Ranking minibinder variants against a GntR C-terminal domain-containing protein

The target is a GntR C-terminal domain-containing protein from unclassified Candidatus Rokubacteria.

Target sequence: MLTNATYNLMETASVLSKGLYRYEIFKKDSQSCQRCQQIWDQMRQADEEQLALLVSHLREHLDQEQVAKRMAAA

Starting binder: SELEDVLSELLGVMADDSAKLATELMKKVEKISEENDSVETIEDKTEALADKYYALLSPDDAFDLEIMVDLFLADYVKNNFENQ

Here is the predicted structure of the unmutated complex.
Amino acid sequence: MLTNATYNLMETASVLSKGLYRYEIFKKDSQSCQRCQQIWDQMRQADEEQLALLVSHLREHLDQEQVAKRMAAA
Amino acid sequence: SELEDVLSELLGVMADDSAKLATELMKKVEKISEENDSVETIEDKTEALADKYYALLSPDDAFDLEIMVDLFLADYVKNNFENQ
């Protein structure tokens, strides 16, 4: 079982990921509104940057937990 | 890639039979994504299929698998619908 710190990273990454595809739907729904297009593009860019940070750090946590598991089993 | 590494590690923390089901689902999700040209359709078909797999898994393994699906879909949409 993963630590709570790792689960928090995973849950946050999931929330960002689910939101990111919605911006494409929102842009499609508002093709006649340039301000809306700009808003959803800015939201997507910000969320993608945050997701990349979370994925990178999540990978590090998963690696650390695999090392700890091997040491405990030894 | 870091995404591929995370997906592989999540499979590694699952029970063996859960990892087999998760691998099966991820292959089908990739096929759904490649066969459809609408993000809404991809999400709808993926959710319907994935729910069947989550019901067969422990809560912890289902949660890990849901994360894998979410990460894959966000990456697929980025590379195929947003940044081309």

Every structure and outcome here reflects a computed picture of the interface rather than a laboratory measurement.

Round 1 makes E43Y and L71V in the starting binder, the first template, and the variant ranks lower. Binder E43 originally hydrogen-bonds to and rests against target Y21, while L71 grazes target A13, S17, L51 and V55. The variant cannot be placed reliably on the target, and neither substitution can be blamed alone.

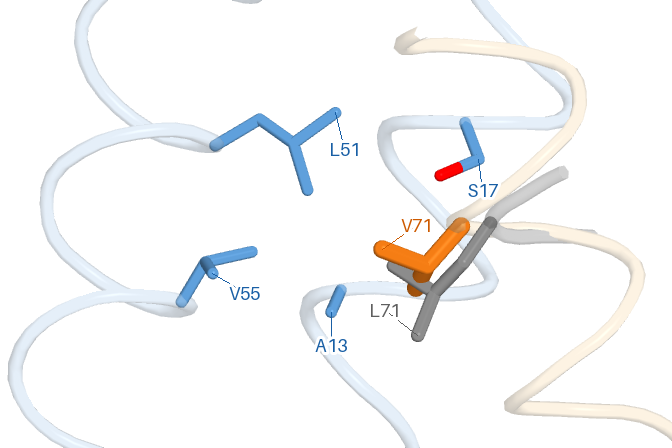
L71V beside target A13, S17, L51 and V55, with the old side chain gray, the new one orange and target residues blue. Each close-up shows one of several predicted models, with close polar atoms joined by dashes; the text follows the consensus of the predictions, so the two can differ.

Round 2 tries I67V, which ranks far higher. In binder helix 4, isoleucine lies against target M10 and S14, whereas valine, one carbon smaller, keeps only M10. The trim may relieve crowding against the target helix while preserving a hydrophobic contact. This variant becomes the template.

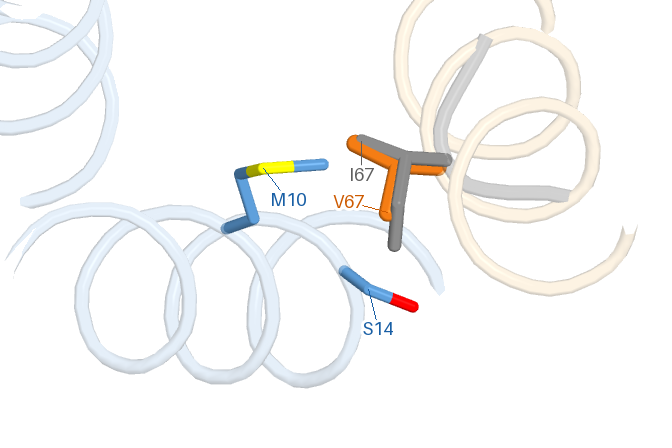
I67V with target M10 and S14.

Round 3 pairs V6L with A74R, and the result is expected to be a much weaker binder. In the template, V6 meets target R59 and A74 meets target S17. No dependable arrangement emerges for the variant. Both side chains grow, so crowding at either site is plausible.

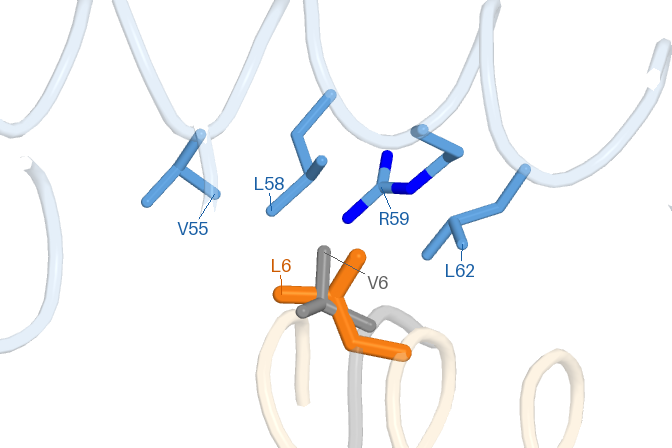
V6L among target V55, L58, R59 and L62.

In round 4, F63I and V77M together are expected to hurt. The binder's F63 ring spans target Y7, M10 and E11, but isoleucine reaches only Y7. Methionine keeps valine's contact with target Y21, and binder A74 gains target L20. Lost aromatic coverage could explain the drop, though F63I is not tested alone.

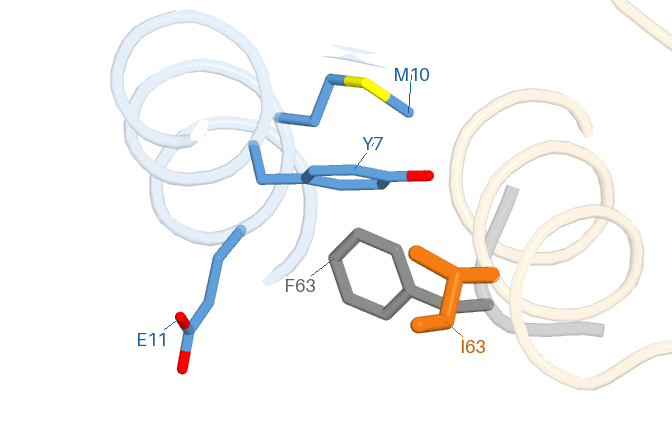
F63I next to target Y7, M10 and E11.

Round 5 combines V77M with F81Q and ranks lower. Binder position 77 still meets target Y21, and position 81 only brushes the target with either side chain. Binder V6 gains target V55, but E43 loses its salt bridge to target R22, and E82 loses its salt bridge and packing with target R44. V77M appears in both this pair and the previous one, which is suggestive but inconclusive.

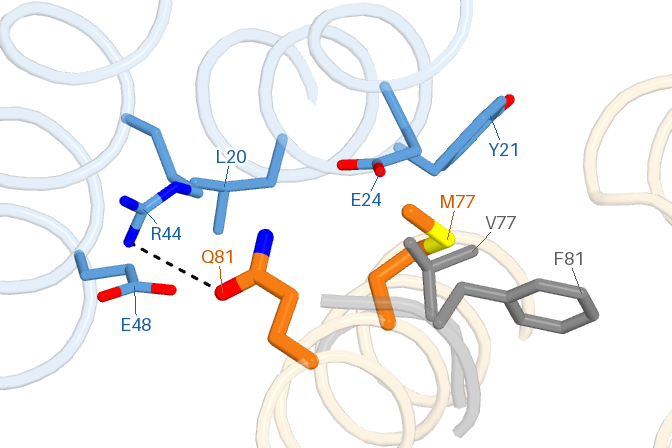
V77M and F81Q with target L20, Y21, E24, R44 and E48.

Round 6 brings D5S and D64T, which jointly are expected to help. Serine gives up the salt bridge to target R59, while threonine stays against target M10, where an uncharged group may suit the hydrophobic neighbor better. Binder V6 gains target V55, E9 gains target R59, and the M14 backbone hydrogen-bonds to target K69, although E2 leaves target S56. Both substitutions enter the template, their separate effects unknown.

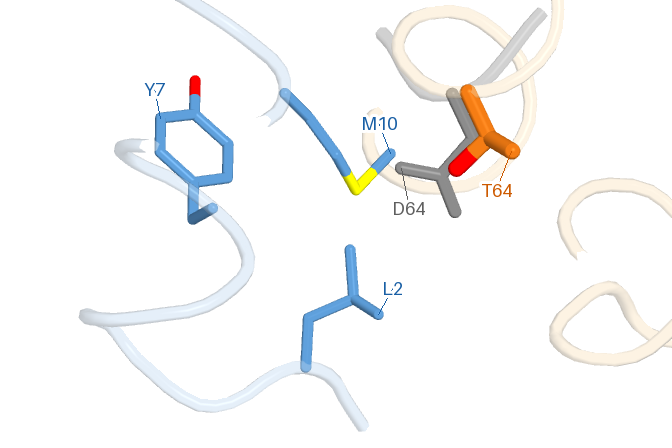
D64T near target L2, Y7 and M10.

With E43W in round 7, the design ranks lower. Glutamate lies against target Y21 and R22 and forms a salt bridge with the arginine. Tryptophan contacts target K18 and Y21 instead, and its bulky ring may fit too awkwardly to repay the lost charge pair.

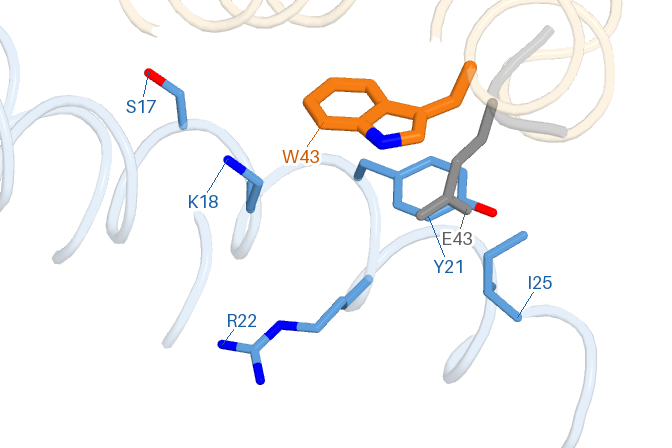
E43W with target K18, Y21, R22 and I25.

Round 8 tests D70W, which is expected to hurt badly. Binder D70 hydrogen-bonds to target S14 and Y21, forms a salt bridge with target K18, and nestles against K18 and Y21. The variant has no trustworthy placement, probably because a large neutral ring cannot reproduce that compact polar network.

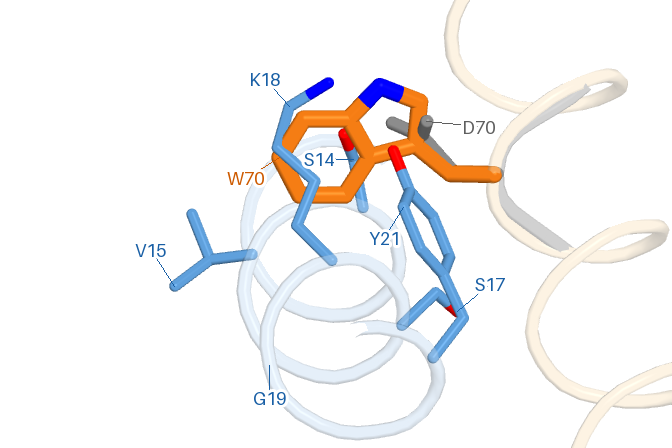
D70W laid onto the earlier design's pose, near target S14, S17, K18 and Y21.

Round 9, K78Y, gives what is expected to be a weaker binder. Both side chains lean on target E48, so the contacts do not explain the difference. A positive charge may simply be preferable near that glutamate.

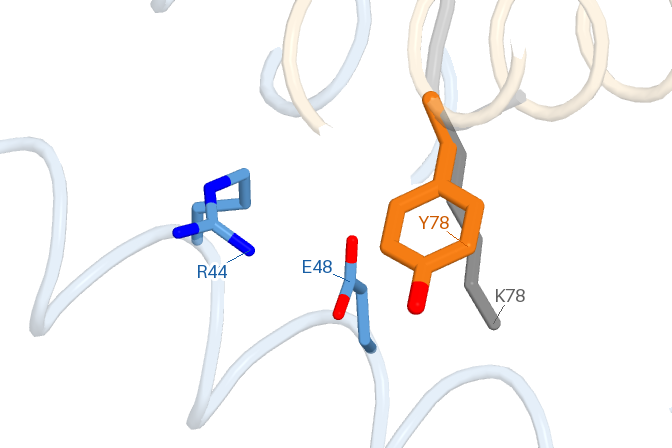
K78Y beside target R44 and E48.

Round 10 introduces E82F and ranks lower. Glutamate sits close to the like charges of target E24 and E48 but forms a salt bridge with target R44. Phenylalanine retains packing with target E24 and R44, and binder S5 gains a hydrogen bond to target R59. Losing the salt bridge seems to cost more than removing the repulsion saves.

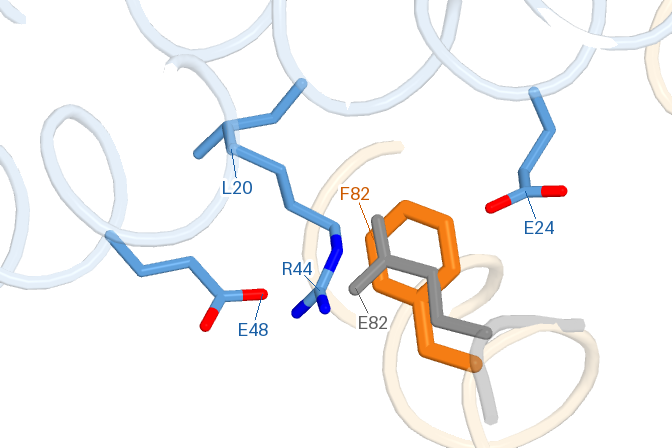
E82F among target L20, E24, R44 and E48.

In round 11, G12Q leaves the ranking about level. Glutamine only skims target Q66, and the backbone hydrogen bonds from binder positions 12 and 14 to target K69 disappear. So does the packing of binder E9 against target R59 and of L71 against target L51. These contacts appear to be dispensable here, and the template keeps glycine.

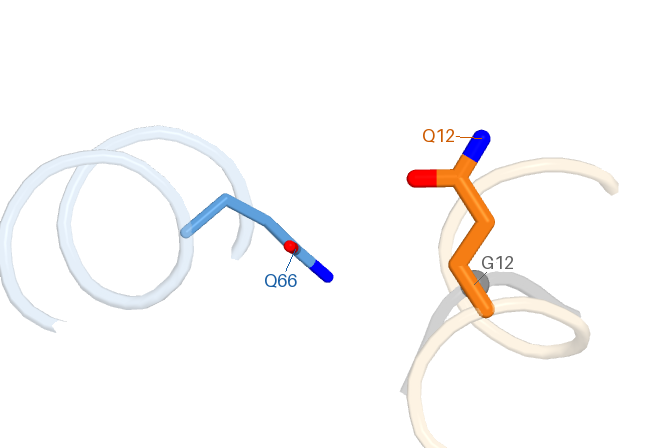
G12Q next to target Q66.

Round 12 makes E9H, with essentially no change in rank. Histidine keeps the contacts with target R59 and L62 and replaces a like-charge approach to target D63 with a hydrogen bond. Binder E2 gains a salt bridge to target R59, while G12 loses its bond to target K69. The changes may balance out, and E9 stays.

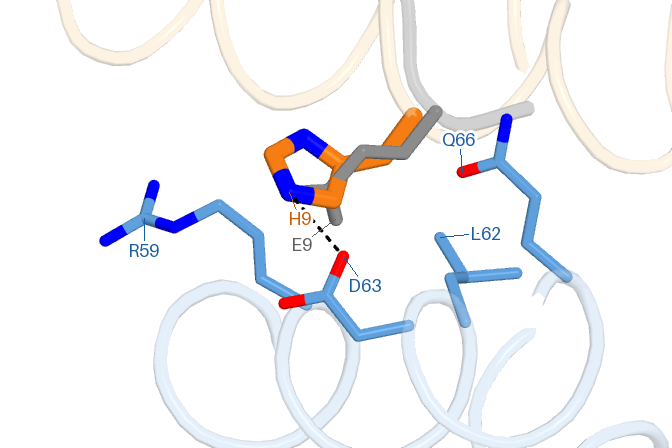
E9H with target R59, L62, D63 and Q66.

E43I, in round 13, is expected to make a stronger binder. Isoleucine keeps target Y21 but gives up target R22, and binder E47 gains a hydrogen bond to that tyrosine. Binder V39 leaves target I25, and E82 draws away from target E24 and R44. Given the tryptophan result, a compact hydrophobic group seems to fit here better than a large ring. E43I joins the template.

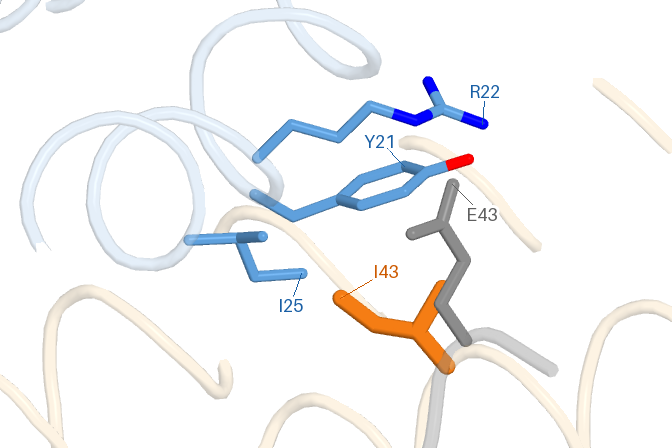
E43I beside target Y21, R22 and I25.

Round 14 tries E82Y, which ranks about the same. In this template, E82 merely sits near the like charge of target E48. Tyrosine hydrogen-bonds to target E24 and lies against E24 and R44, yet these additions bring no evident benefit and it is not kept.

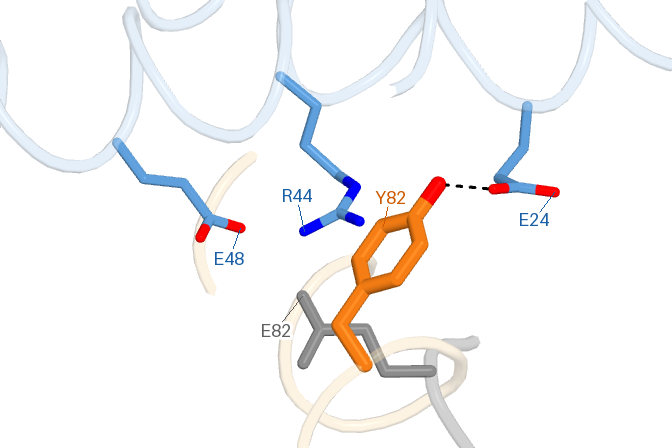
E82Y near target E24, R44 and E48.

Round 15 tests E82K, and the rank again hardly moves. Lysine removes the like-charge pairing with target E48 but finds no lasting partner, and E82 stays. Position 82 may tolerate changes now because, unlike in round 10, it has no salt bridge to lose.

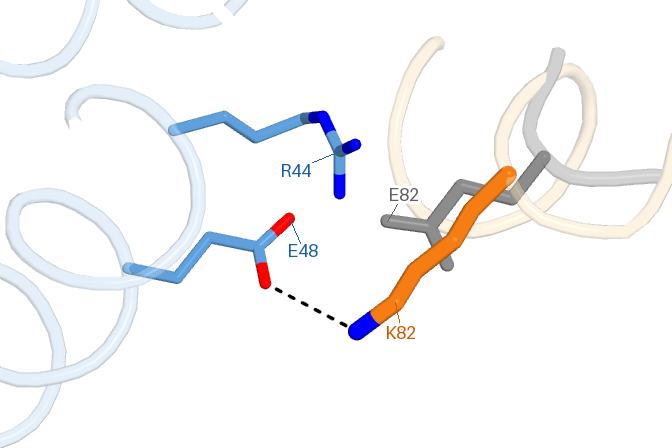
E82K with target R44 and E48.

Round 16 combines S5D and D60Q, and the pair ranks higher. Aspartate restores the salt bridge to target R59. Where D60 only brushes target M1, glutamine rests against target M1 and L2 and hydrogen-bonds to the L2 backbone. Binder F63 also gains target L2. Either substitution could drive the gain, and both are kept.

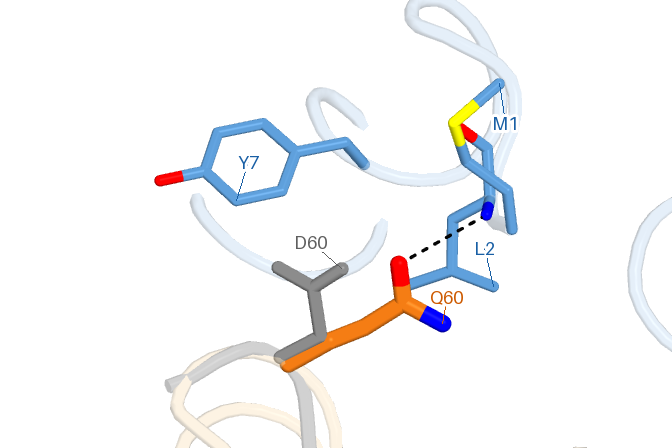
D60Q beside target M1, L2 and Y7.

The best design overall is the round 16 variant, which ranks far higher than the start and has a confidently predicted interface. It carries E43I, D60Q, D64T and I67V, with position 5 back at aspartate.

Final binder: SELEDVLSELLGVMADDSAKLATELMKKVEKISEENDSVETIIDKTEALADKYYALLSPQDAFTLEVMVDLFLADYVKNNFENQ

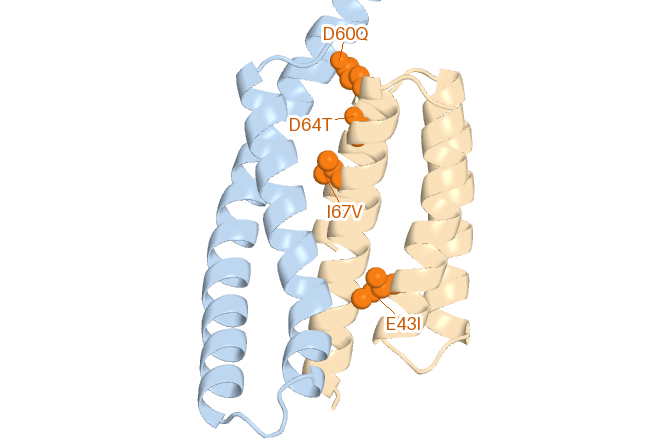
The whole final complex, with the target pale blue, the binder pale orange and side chains that differ from the start as orange spheres.

Against this target, the predictions favor an interface built around binder helix 4. The clearest preferences are a small hydrophobic valine at 67 against target M10 and an aspartate at 70 linking target S14, K18 and Y21. Lysine is preferred to tyrosine at 78, near target E48, and in helix 3 a compact isoleucine at 43 suits target Y21. Paired substitutions give more tentative support to an aromatic ring at 63 across target Y7, M10 and E11, threonine at 64 by target M10, and glutamine at 60 by the target's N-terminus. Helix 1 adds contacts around target R59 and L62.

The predictions disfavor tryptophan at binder positions 43 and 70, enlarging 6 and 74 together, and replacing E82 with phenylalanine while it pairs with target R44. The substitutions tried at 9 and 12, and at 82 once that pairing is gone, make little difference. Well-fitted side chains facing the target's M10 to Y21 stretch appear to matter more than extra contacts at the edges.